# Designing a minibinder against Fic

The target is the filamentation induced by cAMP protein Fic, from Pseudomonadota.

Target sequence: MLYMLDAVEKTAAEGITTIQDINSLLLDYKHCIRAKHKFYSQDLINNLFSYPYTKIEFVQHDLKVSRLTATRYLDVLAEDGLLVKRKFGRSNHYINEPLFRILTGEPPPTGE

Starting binder sequence: DPNARTIYRALSMRMDIIGARSGLEPLAERLRRRVRRHFEDYMRNGSGDPAAFDRLLRAFAATDAELLLAARQ

Co-folded model of the target and the binder:
Amino acid sequence: MLYMLDAVEKTAAEGITTIQDINSLLLDYKHCIRAKHKFYSQDLINNLFSYPYTKIEFVQHDLKVSRLTATRYLDVLAEDGLLVKRKFGRSNHYINEPLFRILTGEPPPTGE
Amino acid sequence: DPNARTIYRALSMRMDIIGARSGLEPLAERLRRRVRRHFEDYMRNGSGDPAAFDRLLRAFAATDAELLLAARQ
Repeated sequence: MLYMLDAVEKTAAEGITTIQDINSLLLDYKHCIRAKHKFYSQDLINNLFSYPYTKIEFVQHDLKVSRLTATRYLDVLAEDGLLVKRKFGRSNHYINEPLFRILTGEPPPTGE
Repeated sequence: DPNARTIYRALSMRMDIIGARSGLEPLAERLRRRVRRHFEDYMRNGSGDPAAFDRLLRAFAATDAELLLAARQ
């Protein structure tokens, strides 16, 4: 009985914390990027939060920029510490690590 | 409201992950539809209202907790 009530209470608290953490992370990313970079846009934020990772091709498509420009944006954000660049298979992924942890409960893979 | 949309998408992905890991895909699908209805209602009727946004986030949290509880049973 006590374990069941405690588990329910902890799970409900986890649900509230998870949603608040996503909201806080979103606002932090908006603040950090807007403060440092003229290339800030809502489309960029949407891209960075659509999946727990992004790629040069995703940014090209979503922002309608060249491959060179998309690469520059993502590399700058990685230098800022907002993304972690990792290679999986043939391609580089730029990981939103805090978002990955929220969605999966685990740190992202280290890559190859 | 782009914040609500971003949070909705993140929760939807999380529910897919939990459902797949726990073998609860039908439940996860039903709960995602509930989350979508809350989000769409907020965008239609509540966008720009802080009280409506708070109610949306509470509905999201309740739905996440429901799936998580089922996954832990």

All structures and binding outcomes here are computed predictions, with no affinity measurements behind them.

## Leu11 to Ala, Arg21 to Gln

What happens when the binder's Leu11 becomes Ala and Arg21 becomes Gln?

Prediction: Computed binding goes down sharply. In the starting design, which is the first parent sequence, Leu11 rests against target Ile19 and Arg21 hydrogen-bonds to the backbone of target Thr104. Both replacements are shorter, but the mutant cannot be placed reliably, so the responsible mutation is unclear.

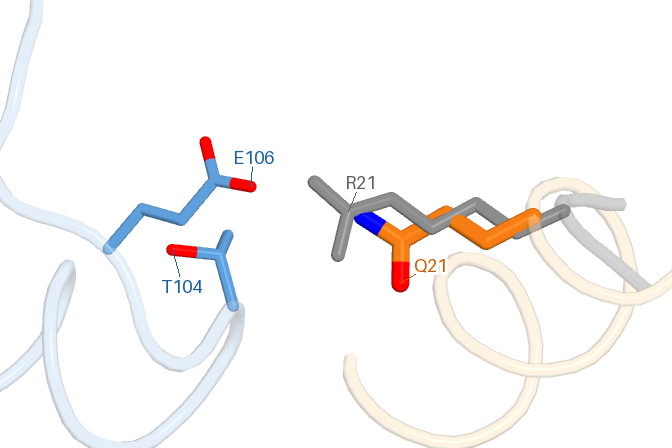
Binder Arg21 to Gln near target Thr104 and Glu106, with the old side chain gray, the new one orange and target residues blue. Here and below, any dashes link polar atoms that lie close in one sampled model; the description keeps to bonds found in a majority of the models.

## Asp64 to Asn, Leu68 to Lys

How does the binder respond to Asp64 to Asn with Leu68 to Lys?

Prediction: The pair is expected to reduce affinity greatly. In the binder's third helix, Asp64 grazes target Gly15 and Thr18, while Leu68 lies against target Thr11. Removing a negative charge and adding a positive one may disturb this region, though no dependable model shows how.

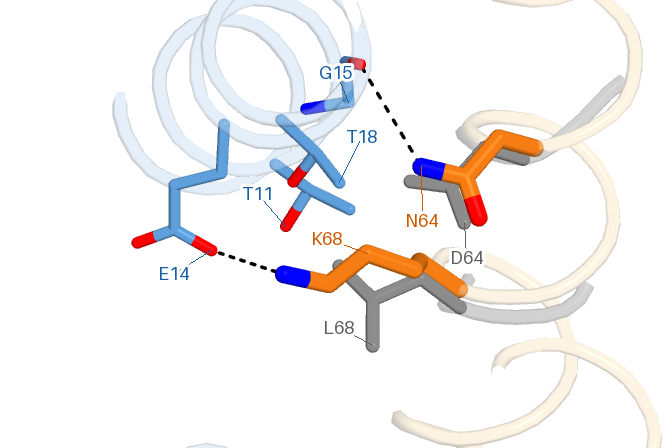
Binder Leu68 to Lys and Asp64 to Asn, with target Thr11, Glu14, Gly15 and Thr18.

## Ile17 to Gly, Ala61 to Val, Ala65 to Thr

What follows from changing binder Ile17 to Gly, Ala61 to Val and Ala65 to Thr?

Prediction: Computed binding falls a long way, and the arrangement becomes uncertain. The original residues meet target Leu103, Ile16 and Thr11, respectively. Glycine removes a hydrophobic side chain and tends to destabilize helices, while the other mutations add branched bulk. Any of them could contribute.

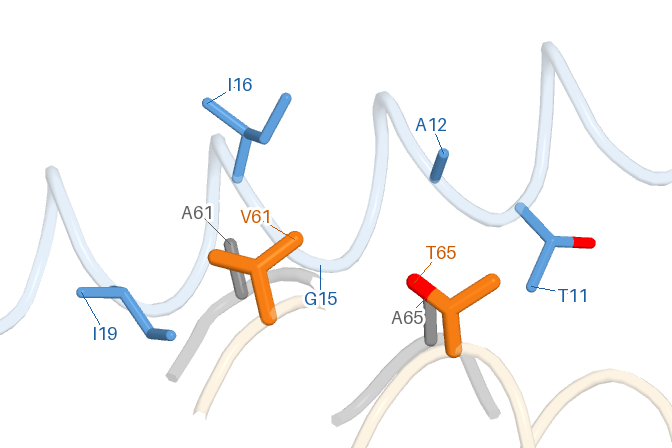
Binder Ala61 to Val and Ala65 to Thr, with target Thr11, Ala12, Gly15, Ile16 and Ile19.

## Ala61 to Leu

What does binder Ala61 to Leu do alone?

Prediction: This single mutation is expected to reduce affinity severely. Ala61 sits against target Ile16, and the mutant has no trustworthy bound structure. Leucine suits both helices and hydrophobic neighbors, so lack of room is the likely problem.

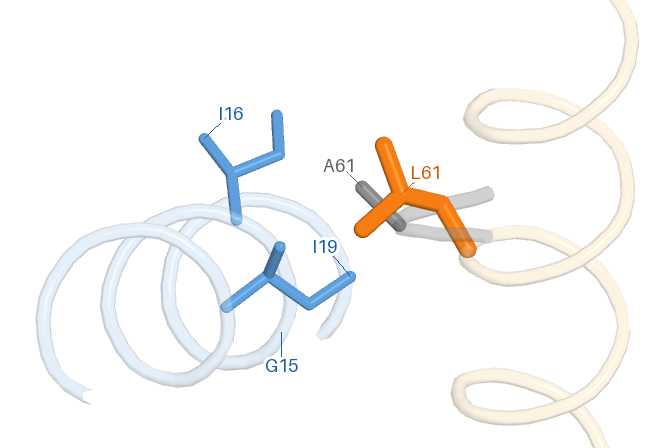
Binder Ala61 to Leu beside target Gly15, Ile16 and Ile19.

## Asn3 to Trp, Asp64 to Thr

How does a mutant with binder Asn3 to Trp and Asp64 to Thr fare?

Prediction: Computed binding drops steeply, leaving the complex poorly defined. Asn3, early in the first helix, touches target Leu26 and hydrogen-bonds to target Lys30. Tryptophan lacks the side-chain oxygen that can accept such a bond. Its effect cannot be separated from replacing Asp64, which skims target Gly15 and Thr18.

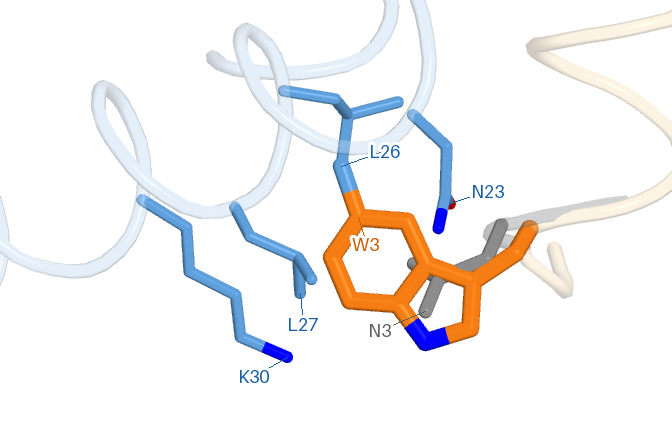
Binder Asn3 to Trp among target Asn23, Leu26, Leu27 and Lys30.

## Pro2 to Asp, Gly19 to Ala

What if binder Pro2 becomes Asp and Gly19 becomes Ala?

Prediction: Computed binding goes up, and this mutant becomes the parent sequence. Asp2 meets target Gln42 as proline does, and binder position 19 has no lasting target contact either way. Elsewhere, binder Leu57 gains target Asn23 and binder Ala61 gains target Ile19. Aspartate suits the start of a helix and alanine is a better helix former than glycine, so either might steady the fold.

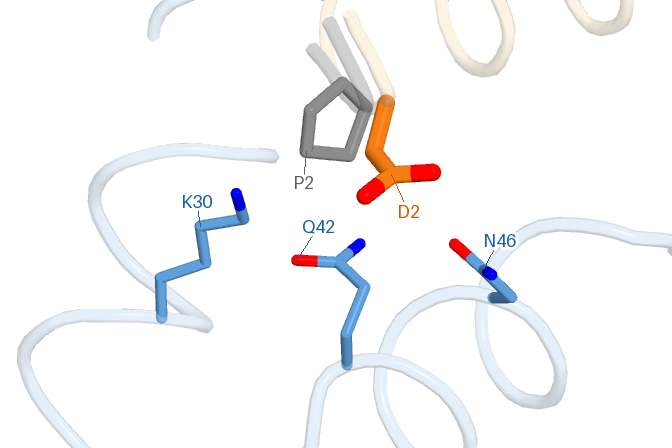
Binder Pro2 to Asp near target Lys30, Gln42 and Asn46.

## Arg21 to Phe, Phe53 to Tyr, Asp64 to Pro

What comes of binder Arg21 to Phe, Phe53 to Tyr and Asp64 to Pro together?

Prediction: A large loss of affinity is expected, with no clear binding geometry. In this parent sequence, Arg21 bonds to the backbone of target Thr104 and forms a salt bridge with target Glu106. Phenylalanine can do neither. Binder Phe53 and Asp64 touch the target only lightly, but a proline at 64 could also disrupt the third helix.

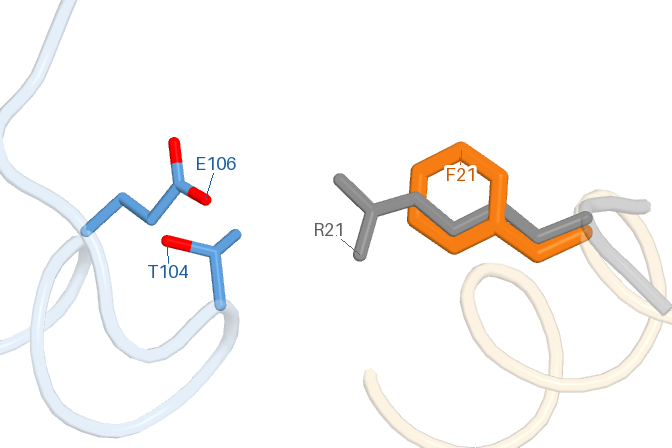
Binder Arg21 to Phe, with target Thr104 and Glu106.

## Leu69 to Arg

Does binder Leu69 to Arg make a difference?

Prediction: Computed binding stays about level, and the parent sequence is retained. Leu69 leans on target Val8, whereas arginine finds no stable partner; binder Ala61 meanwhile picks up target Gly15. The hydrophobic contact at 69 appears dispensable.

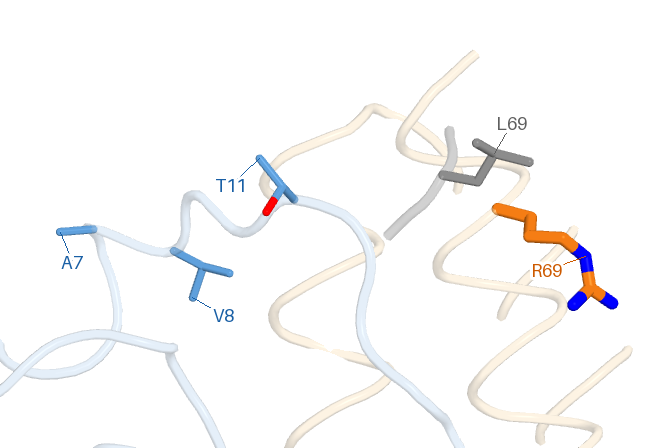
Binder Leu69 to Arg near target Ala7, Val8 and Thr11.

## Ile7 to Val, Phe53 to Leu

What is the effect of binder Ile7 to Val with Phe53 to Leu?

Prediction: Computed binding goes down substantially. Val7 still meets target Ile22 and Asn23, as isoleucine does. However, Leu53 gives up the light touch of phenylalanine on target Asn23, and binder Leu57 loses that partner too. The smaller side chains may loosen the fit around it, though neither mutation is isolated.

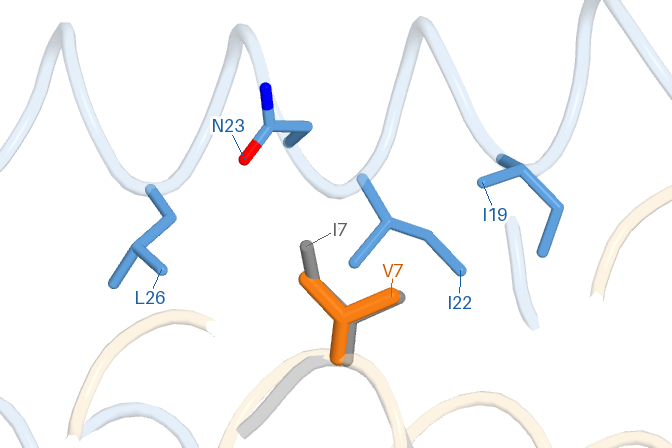
Binder Ile7 to Val, with target Ile19, Ile22, Asn23 and Leu26.

## Ile17 to Met, Ala65 to Lys, Gln73 to Arg

How do binder Ile17 to Met, Ala65 to Lys and Gln73 to Arg act together?

Prediction: They are expected to reduce affinity heavily, and the mutant's position is unresolved. In the parent sequence, Ile17 contacts target Leu103, Ala65 contacts target Thr11, and the terminal Gln73 brushes target Met4. Methionine stays hydrophobic, so the long, charged lysine is a plausible suspect, but only one of several.

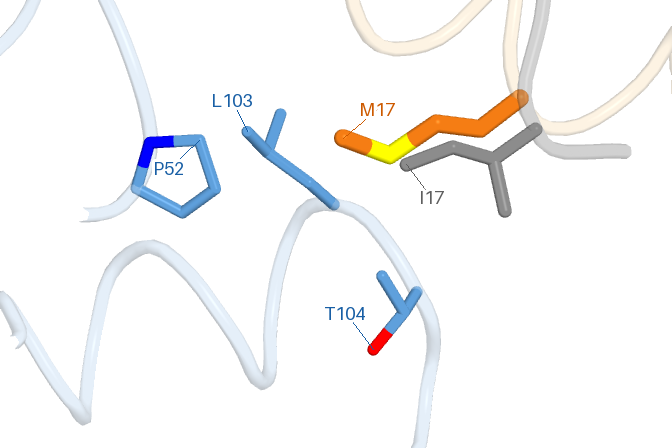
Binder Ile17 to Met near target Pro52, Leu103 and Thr104.

## Ile7 to Ser, Arg21 to Asn, Leu68 to Ile

Where do binder Ile7 to Ser, Arg21 to Asn and Leu68 to Ile lead?

Prediction: Computed binding ends up far lower, with no convincing complex. Serine offers little of the surface that Ile7 presents to target Ile22 and Asn23. Asparagine lacks the reach and charge that Arg21 brings to target Thr104 and Glu106, and Ile68 reshapes a side chain facing target Thr11. Their separate costs are unknown.

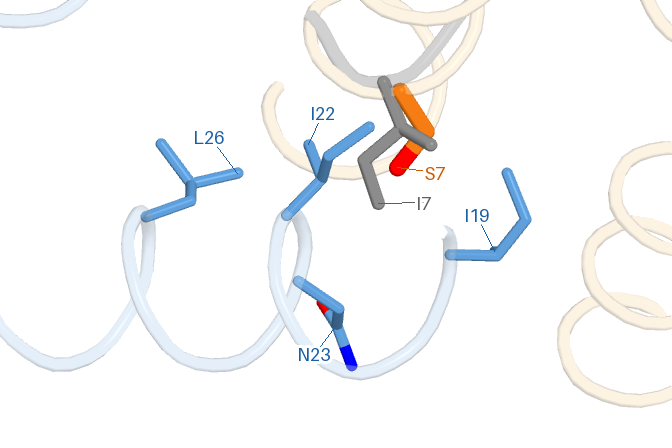
Binder Ile7 to Ser, overlaid on the parent sequence's bound structure, with target Ile19, Ile22, Asn23 and Leu26.

## Asp2 to Asn, Asn3 to Asp, Leu69 to Arg

What happens with binder Asp2 to Asn, Asn3 to Asp and Leu69 to Arg?

Prediction: This combination is expected to enhance affinity, and it becomes the parent sequence. Asn2 stays against target Gln42. Asp3 keeps the contact with target Leu26 and turns the hydrogen bond to target Lys30 into a salt bridge. Arg69 again lets go of target Val8. Since that mutation changes little alone, the gain probably comes from positions 2 and 3.

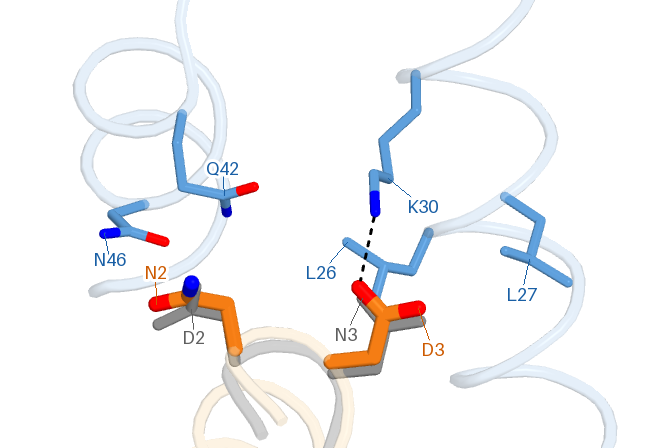
Binder Asn3 to Asp and Asp2 to Asn, with target Leu26, Leu27, Lys30, Gln42 and Asn46.

## Leu11 to Ala

What does binder Leu11 to Ala do by itself?

Prediction: Computed binding is essentially unchanged, so the parent sequence keeps Leu11. Leucine's packing against target Ile19 gives way to faint contact with target Ile19 and Ile22, and binder Met13 loses target Ser50. This tolerance casts suspicion on Arg21 to Gln in the first mutant, although the parent sequences differ.

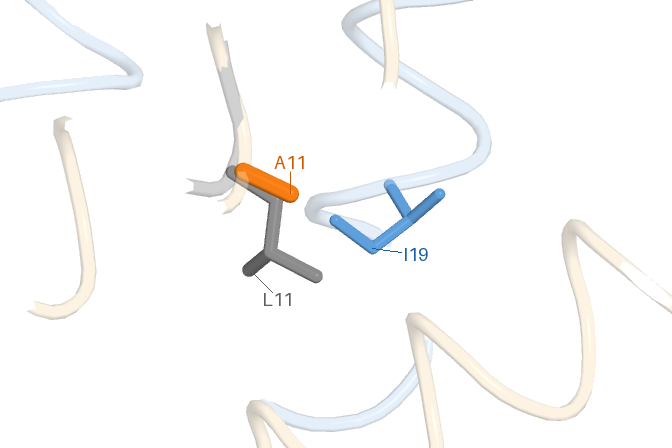
Binder Leu11 to Ala beside target Ile19.

## Asn2 to Pro, Asp3 to Asn

What if binder Asn2 returns to Pro and Asp3 to Asn?

Prediction: Computed binding goes down. Contacts with target Gln42 and Leu26 persist, but the salt bridge to target Lys30 reverts to a hydrogen bond. This supports the value of a negative charge at binder position 3, although position 2 changes as well.

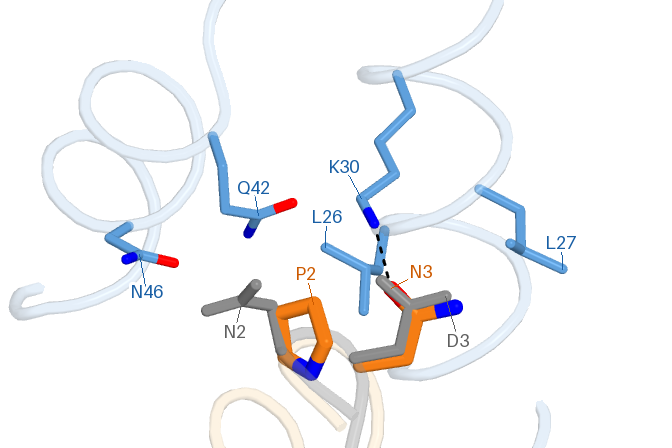
Binder Asp3 to Asn and Asn2 to Pro, with target Leu26, Leu27, Lys30, Gln42 and Asn46.

## Asn2 to Tyr, Arg72 to Val

How does the binder take Asn2 to Tyr with Arg72 to Val?

Prediction: Affinity is expected to fall markedly. Tyr2 still meets target Gln42, and Val72 loses only a glancing contact with target Ala12, which hardly explains so large a drop. In the starting design, Arg72 pairs with target Glu14, an option valine would remove.

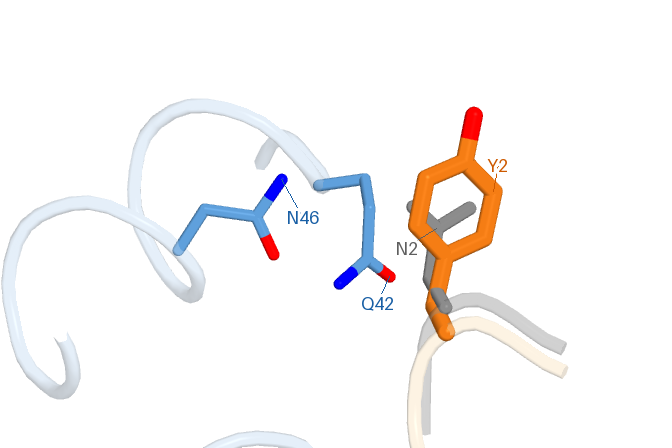
Binder Asn2 to Tyr near target Gln42 and Asn46.

## Phe60 to His, Ala61 to Val, Ala65 to Glu

What results from binder Phe60 to His, Ala61 to Val and Ala65 to Glu?

Prediction: Computed binding plunges, and the mutant's placement is unreliable. Phe60 and Ala61 both lie against target Ile19, while Ala65 just reaches target Gly15. Histidine and glutamate bring polarity to this surface. Valine may crowd it, as leucine seems to at 61, but the causes remain entangled.

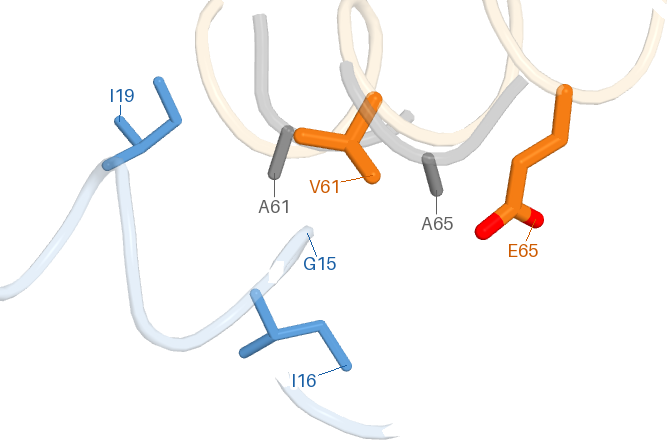
Binder Ala61 to Val and Ala65 to Glu, overlaid on the parent sequence's bound structure, with target Gly15, Ile16 and Ile19.

## Ala10 to Val

What does the binder's Ala10 to Val mutation do?

Prediction: Computed binding goes up, and the mutation is kept. Val10 retains alanine's contact with target Ile22 and also reaches target Leu99, apparently filling spare hydrophobic space. The gain comes even though binder Met13 loses target Tyr51, binder Arg14 loses target Leu103, and binder Arg21 loses its salt bridge to target Glu106.

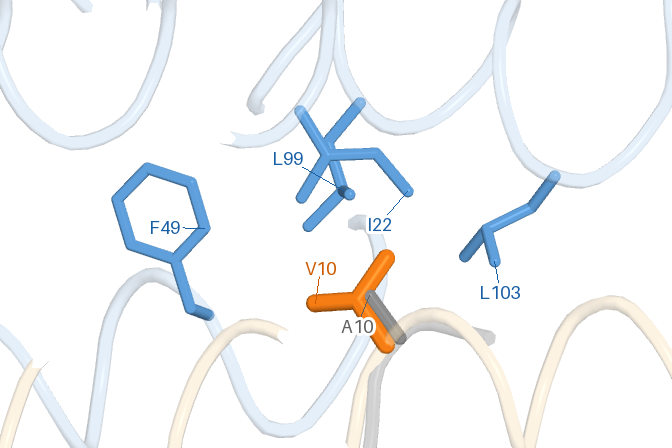
Binder Ala10 to Val among target Ile22, Phe49, Leu99 and Leu103.

## The resulting design

This last mutant is the best overall, with a confidently modelled interface and computed binding far above the starting design's. It carries Pro2 to Asn, Asn3 to Asp, Ala10 to Val, Gly19 to Ala and Leu69 to Arg.

Final binder sequence: DNDARTIYRVLSMRMDIIAARSGLEPLAERLRRRVRRHFEDYMRNGSGDPAAFDRLLRAFAATDAELLRAARQ

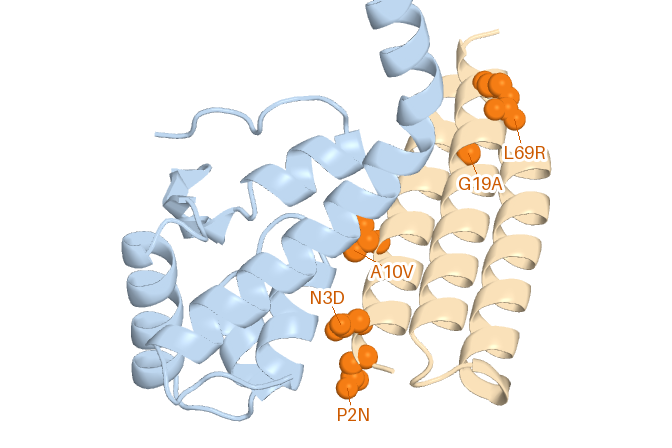
The final complex, with the target pale blue, the binder pale orange and side chains that differ from the start as orange spheres.

## What this target wants from a binder

The predictions favor a hydrophobic center on the binder's first helix. Binder Ile7 and Val10 cover target Ile22, with valine extending to target Leu99. Binder Thr6 meets target Leu26 and Phe49, and binder Met13 and Ile17 cover target Leu103. On the third helix, binder Leu57, Phe60 and Ala61 gather around target Ile19, while binder Phe53 and Leu57 meet target Asn23. Position 61 appears to need a small side chain.

Around this center, the models favor Asp at binder position 3, facing target Lys30. They also retain binder Arg14 and Arg21, bonded to the backbones of target Ile102 and Thr104, and binder Arg72, paired with target Glu14. Binder positions 11 and 69 are more forgiving, accepting Ala and Arg, respectively.

The clearest thing to avoid is extra bulk at binder position 61. Shrinking Ile7, enlarging Ala65, or replacing Arg21, Asp64 or Leu68 also accompanies large predicted losses, but always alongside other mutations, so those warnings are less certain.